# Mutations in a minibinder against a Synechococcus secreted protein

The target is a putative conserved secreted protein from an unclassified Synechococcus. Its site is mostly helical, with adjoining loops, and mixes hydrophobic side chains with polar and basic ones.

Target sequence: MNIKIILTSILSVAASTWLANPVHSFTSEINAIESVIENRVGTKVLWSNGHDLCKGDIYGFYNPEKDVVVMCQENHSFDYNELIGTLKHEGWHAVQHKCNNNKAALSDELIRKHMDSRTRNVLHNYPHKQHRSEAEARVVENIPTKNWISGVEFYCS

Starting minibinder, 65 residues: MREPTEADRAARREFERAMDKLYKRLAASSDREEKRRIIRRIIETSLNHLDESARRRERDEAAAA

Modelled complex:
């Protein structure tokens, strides 16, 4: 769901209270994901507000030439699950690039089994050679954080 | 916003038991190929759990509409 303005009006009171009260737990999960990306993969995470590529309403991207995950803060209005999902998605592209020769780490069978119809449809926007890697990142972005981190630590060990 | 059902809680307990077993096996393993198989099983079990939870949620929401 991409309803940034609706979340802003509902979440401005909840976000203020939530940031004051749940920030520790929410920040701890984000910090753990960032830490494994930076310390095990060796990739920087940049929290951007105004990057030119973020102006196209994308949530983030991985730049393999600069080896940086860019999180587009301006496009993540108050949906923390979307933000964590994006961080895992882009962090996994760093895993693919730096730890698996720019290739998907999971088998075709596992990726295809768990790929949904939305993922199959958006792959048409990608060069064919990137389909498996993009599908994999979309498949793993929803895995519980502990299990996602275990995967990163294994493949980048 | 859907509250967890009894079925959701039972499924979560089963998932947590499966994860505990897999992480114990992972910690006990010294073989890289065995660790790879265990990590794939952790990931696959996570994905199956998410798929089952989503199907249950969609069914419950459709029934409530």
């Amino acid at each position: 769901m991409n309803i940034k303005i609706i979340l802003t009006s509902i979440l401005s009171v909840a976000a203020s209270t939530w940031l004051a009260n749940p920030v520790h737990s929410f920040t701890s999960e984000i910090n753990a994901i960032e830490s494994v990306i930076e310390n095990r993969v060796g990739t920087k995470v940049l929290w951007s507000n105004g990057h030119d590529l973020c102006k196209g309403d994308i949530y983030g991207f991985y730049n393999p030439e600069k080896d940086v995950v860019v999180m587009c803060q301006e496009n993540h209005s108050f949906d923390y699950n979307e933000l964590i999902g994006t961080l895992k998605h882009e962090g996994w592209h760093a895993v693919q690039h730096k730890c698996n020769n720019n290739k998907a780490a999971l088998s075709d069978e596992l990726i295809r089994k768990h790929m949904d119809s939305r993922t199959r449809n958006v792959l048409h926007n990608y060069p064919h050679k990137q389909h498996r890697s993009e599908a994999e990142a979309r498949v793993v972005e929803n895995i519980p954080t502990k299990n996602w981190i275990s995967g990163v630590e294994f493949y980048c060990s | 916003m859907r509250e967890p059902t009894e079925a959701d809680r039972a499924a979560r307990r089963e998932f947590e038991r499966a994860m505990d077993k897999l992480y114990k096996r992972l910690a006990a393993s010294s073989d890289r190929e065995e660790k790879r198989r265990i990590i794939r099983r952790i990931i696959e079990t996570s994905l199956n759990h998410l798929d089952e939870s989503a199907r249950r949620r969609e069914r419950d929401e459709a029934a409530a509409a």

The starting binder lays its second helix along the site, from target F154 and S157 at one end, past L106 and N147, to H114 and N142 at the other. Binder helix 1 contributes F15 and Y23. All structures and effects on binding described here are computed rather than measured. Each variant is made from and compared with the current lead, initially the starting design.

## R36K+I43V

The R36K+I43V variant is predicted to diminish binding sharply. In the starting design, these helix 2 residues rest against target F154 and L106, respectively. Both mutations keep the character of the side chain while reducing its size, yet the variant cannot be placed reliably on the target. Their separate effects are unresolved here, and neither is kept.

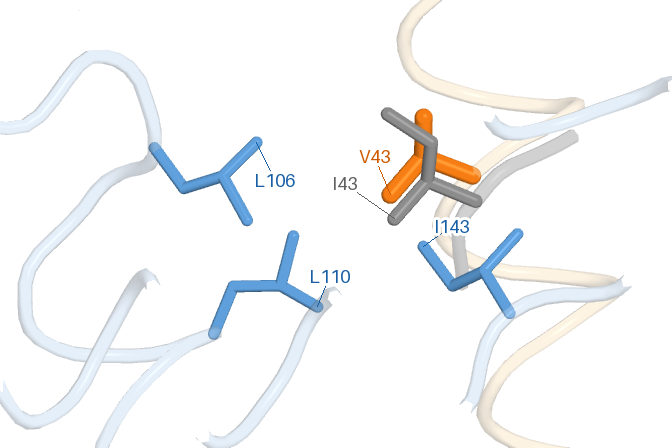
Binder I43V near target L106, L110 and I143, with the old side chain in gray, the new one in orange and target residues in blue. Only one of the repeated predictions is pictured each time, with dashes for its possible hydrogen bonds; the description keeps to bonds found in a majority of the models.

## Y23R+E44P

Together, Y23R+E44P are predicted to be harmful. Binder Y23 lies against target K146 and S150 and hydrogen-bonds to N147 and S150, while binder E44 touches target L110. The variant has no dependable bound structure. Losing the aromatic ring could be responsible, as could a proline distorting helix 2. The starting design remains the current lead.

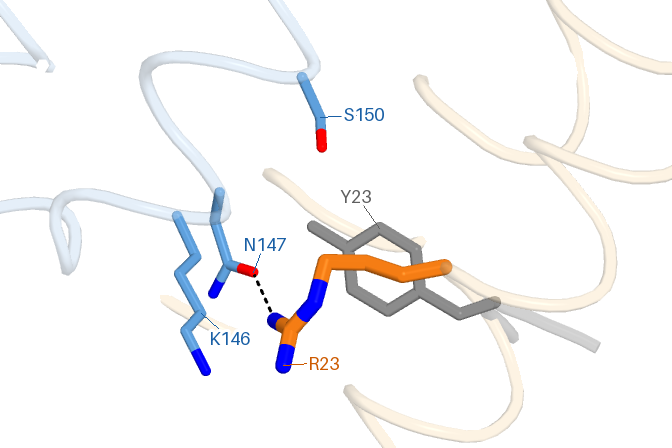
Binder Y23R with target K146, N147 and S150.

## A18E+N48S

A18E+N48S is predicted to boost binding. Binder position 18, in helix 1, makes no persistent target contact as either alanine or glutamate. In helix 2, N48 hydrogen-bonds to target H114, whereas the shorter serine only grazes it. These contacts do not explain the gain, and neither mutation can be credited alone. Both are carried forward in the current lead.

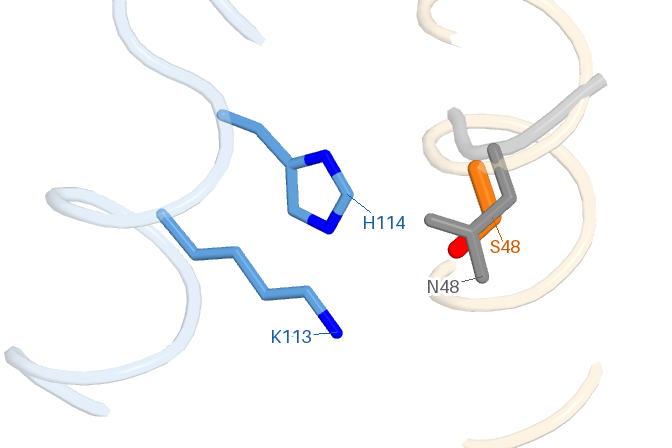
Binder N48S beside target K113 and H114.

## R36K

On its own, R36K is predicted to be strongly deleterious. Lysine still lies against target F154, so the contact itself survives. Arginine's flat guanidinium group may suit the aromatic ring better than lysine's compact amino group does, which would make positive charge alone insufficient. The binder keeps R36.

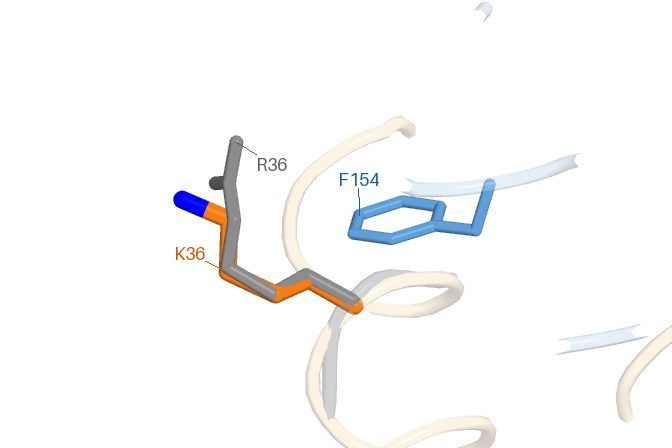
Binder R36K and target F154.

## Y23S

Y23S is predicted to diminish binding greatly and is not kept. Tyrosine reaches from helix 1 to target K146, N147 and S150, whereas the serine variant settles into no reliable arrangement. Serine retains a hydroxyl but is probably too short to deliver it to the same partners, and it lacks the ring's packing surface.

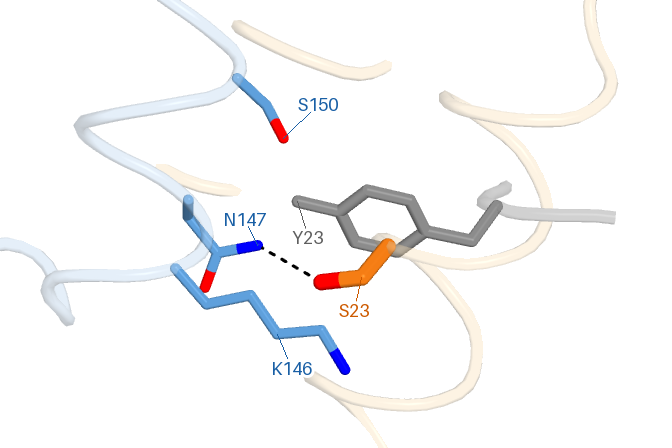
Binder Y23S with target K146, N147 and S150.

## E44F

The E44F mutation is predicted to be deleterious. Binder position 44 trades its contact with target L110 for one with K113, and binder R40 gains a hydrogen bond to the backbone of target A105. An acidic side chain may suit the neighborhood of that lysine better than a bulky nonpolar ring. The current lead is unchanged.

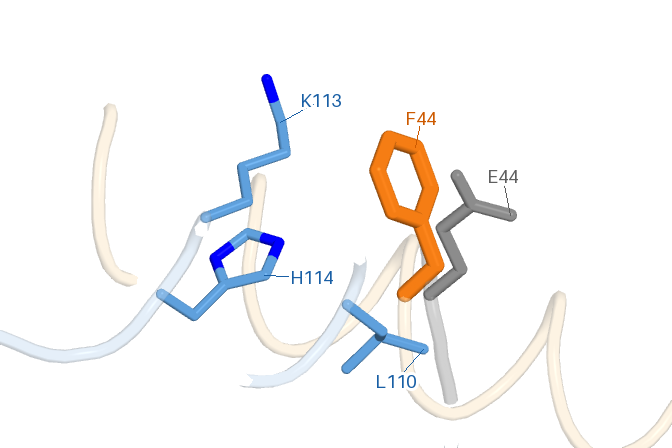
Binder E44F near target L110, K113 and H114.

## F15Y

F15Y is predicted to boost binding substantially. In helix 1, phenylalanine rests against target P144, while tyrosine instead hydrogen-bonds to target N147. Contacts also appear elsewhere: binder M19 meets target N147, binder I39 meets target G151, and binder R32 hydrogen-bonds to the backbone of target F154. The added hydroxyl plausibly anchors the ring to the asparagine amide and helps both helices seat more closely. F15Y joins A18E+N48S in the current lead.

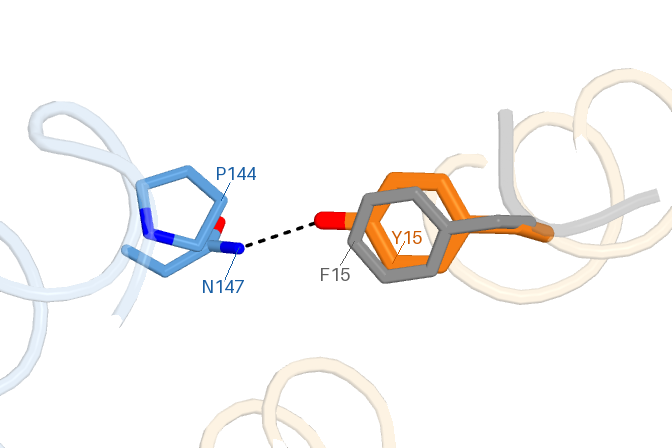
Binder F15Y with target P144 and N147.

## L50Y

L50Y is predicted to be very harmful. Leucine in helix 2 touches target N142 in the current lead, but tyrosine finds no lasting partner. The larger, more rigid side chain may not fit the space that leucine occupies. L50 is retained.

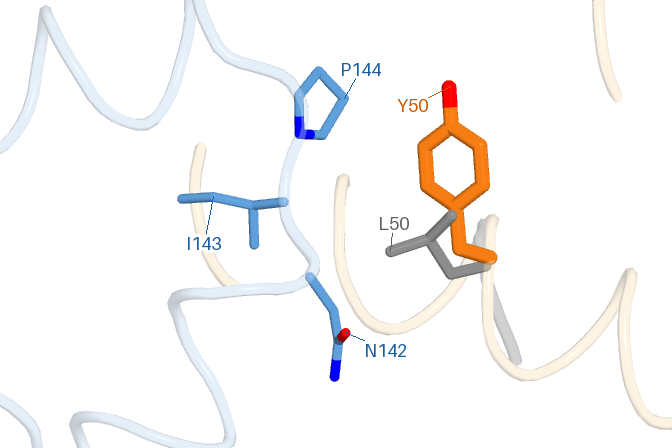
Binder L50Y near target N142, I143 and P144.

## Y23N

The Y23N variant is predicted to be highly deleterious and is discarded. Tyrosine's packing and hydrogen bonds around target S150 give way to an uncertain binding geometry. Asparagine can form hydrogen bonds, as can the serine and arginine tried earlier, which suggests that this position also needs the shape and reach of the aromatic ring.

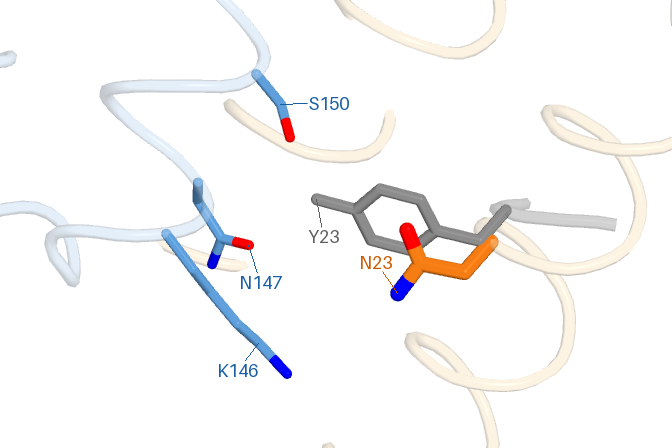
Binder Y23N with target K146, N147 and S150.

## K35M

K35M is predicted to diminish binding markedly. Methionine preserves the contact between this helix 2 position and target F154. Elsewhere, however, binder I39 loses target G151, and binder R40 loses the hydrogen bond to the target A105 backbone that it makes in the current lead. Replacing lysine may therefore shift the helix even though the local contact persists. K35 stays.

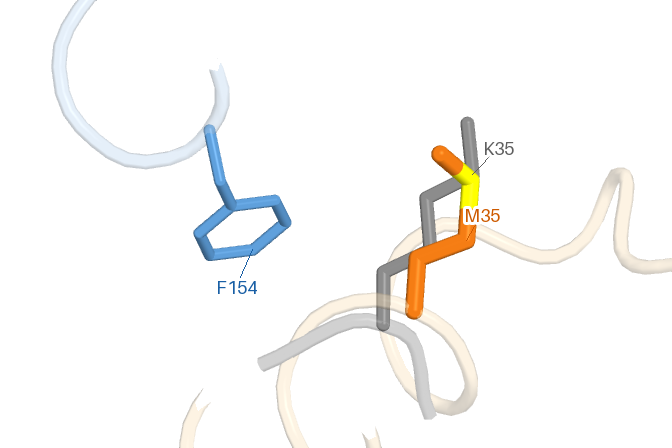
Binder K35M and target F154.

## R32D

R32D is predicted to be severely harmful. Binder R32, in helix 2, lies against target F154 and hydrogen-bonds both to its backbone and to S157. With aspartate, no trustworthy complex emerges. A short, negatively charged side chain presumably cannot replace arginine's reach or its hydrogen-bond donors, and the mutation is dropped.

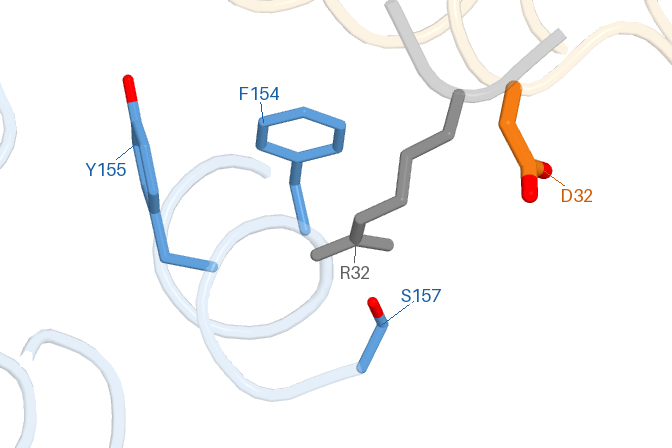
Binder R32D near target F154, Y155 and S157.

## I43V

Alone, I43V is predicted to be strongly deleterious. Binder I43 contacts target L106, whereas the valine variant has no well-defined position on the target. Valine is just one methylene group smaller, suggesting that this hydrophobic contact depends on a close fit. Each half of R36K+I43V thus carries a large predicted penalty separately, although on different backgrounds. I43 is kept.

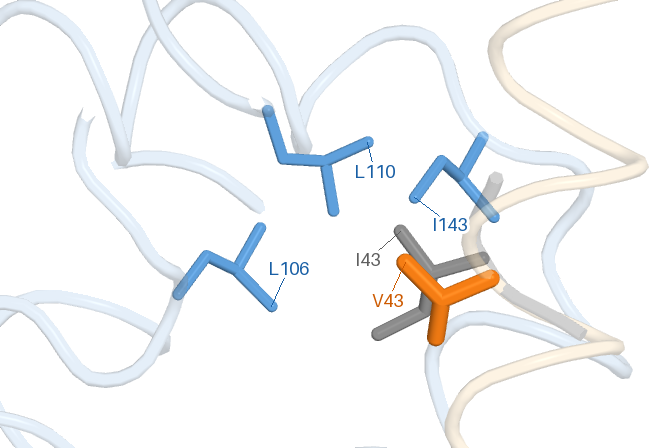
Binder I43V with target L106, L110 and I143.

## R40E

The charge reversal R40E is predicted to be beneficial. Arginine hydrogen-bonds to the backbone of target A105, while glutamate engages the same loop by resting against L106 and hydrogen-bonding to the S107 backbone. In addition, binder I39 reaches target Y155, and binder E44 forms a salt bridge with target K113. A carboxylate can accept a hydrogen bond from a backbone amide, and this attachment may settle helix 2 more favorably along the site. R40E enters the current lead.

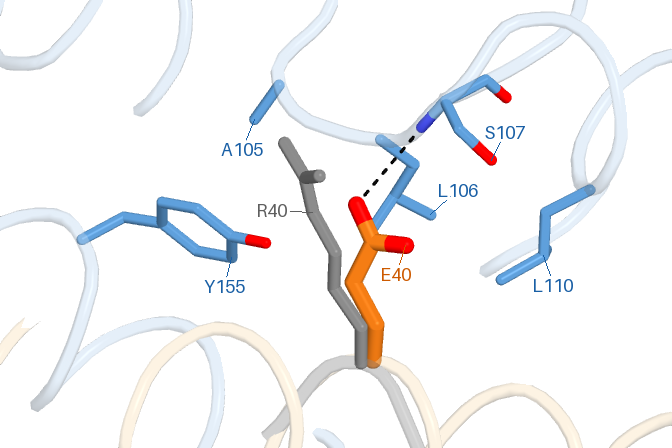
Binder R40E among target A105, L106, S107, L110 and Y155.

## R36Y+L47F

R36Y+L47F is predicted to diminish binding considerably. Binder Y36 keeps arginine's contact with target F154 and adds Y155. Binder F47 touches target H114, V139 and I143, just as leucine does. The contacts therefore do not account for the loss. Removal of the guanidinium group would be consistent with R36K, but crowding at position 47 is also possible. Neither mutation is adopted.

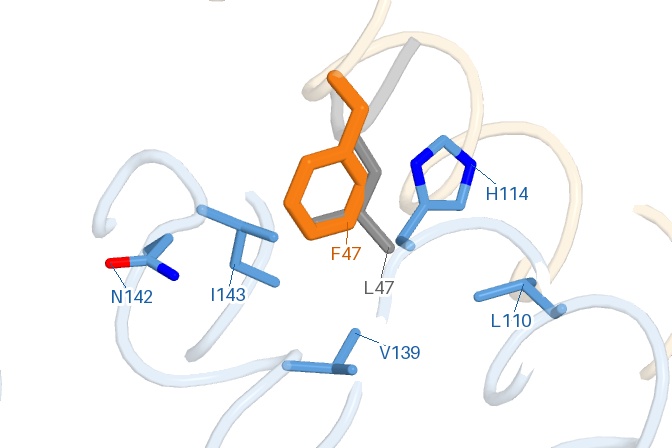
Binder L47F among target L110, H114, V139, N142 and I143.

## E40L+S46R

In combination, E40L+S46R are predicted to be very harmful. In the current lead, binder E40 engages target L106 and S107, and binder S46 touches target I143 and hydrogen-bonds to N147. The variant's placement is too uncertain to assign contacts. Leucine cannot form glutamate's side-chain hydrogen bond, and arginine may be too large for the serine's space, so either could contribute. Both are set aside.

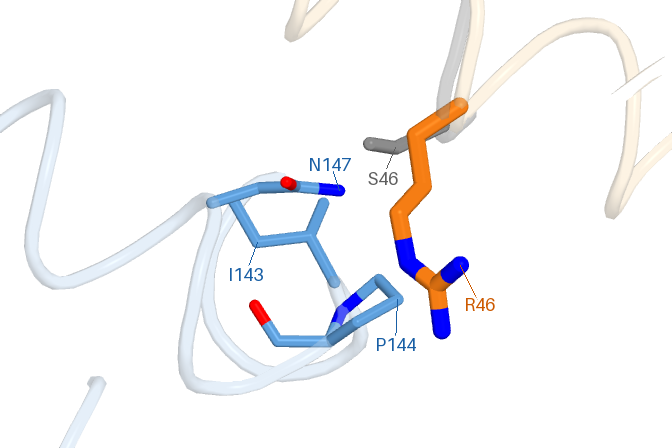
Binder S46R near target I143, P144 and N147, with the variant superposed on the earlier design's pose.

## S48R

S48R is predicted to be essentially neutral. Binder S48 only brushes target K113 and H114, and arginine makes similarly marginal contact with H114. The position appears to lie at the rim of the interface, with room for either side chain. The current lead keeps serine.

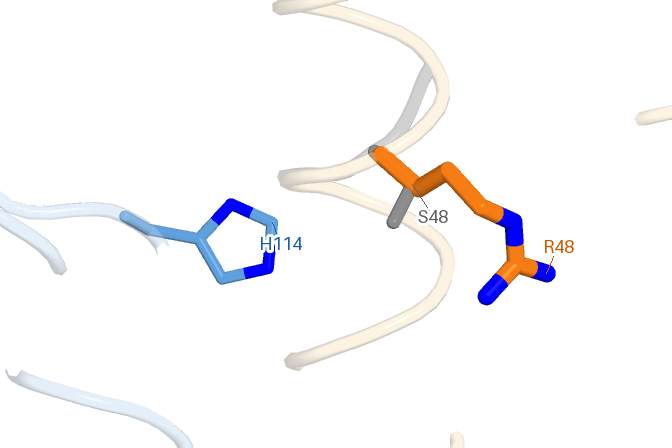
Binder S48R beside target H114, with the earlier binder superposed on the new pose.

## F15Y+A18E+R40E+N48S

The best design overall carries F15Y+A18E+R40E+N48S. It is predicted to bind far better than the starting design, and its interface is modelled with confidence.

Final sequence: MREPTEADRAARREYEREMDKLYKRLAASSDREEKRRIIERIIETSLSHLDESARRRERDEAAAA

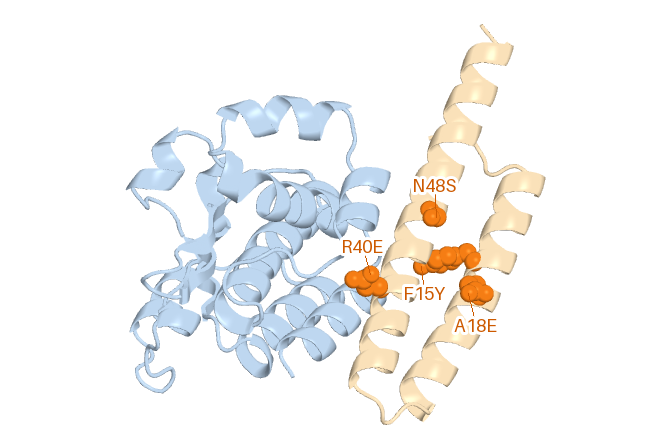
The whole final complex, with the target in pale blue, the binder in pale orange and side chains that differ from the start as orange spheres.

The predictions favor a binder helix with closely fitted aliphatic side chains: I39 against target S150, G151, F154 and Y155, I43 against L106, L47 against H114, V139 and I143, and L50 against N142. Around target F154, they favor the long, basic binder residues R32, K35 and R36. Target N147 serves as a polar hub, hydrogen-bonding with binder S46 and with the helix 1 tyrosines Y15 and Y23. Glutamates suit binder positions 40 and 44, facing the target S107 backbone and K113. Binder I42 and D51 also contact target N147 and H114, respectively, but like I39 they are untested by mutation, and S46 and L47 are changed only in pairs.

The predictions disfavor small polar residues at binder position 23, shortening I43, aromatic rings at 44 or 50, and removing the basic side chains at 32 or 35. Even lysine is a poor modelled substitute for R36, whereas peripheral position 48 accepts serine or arginine about equally.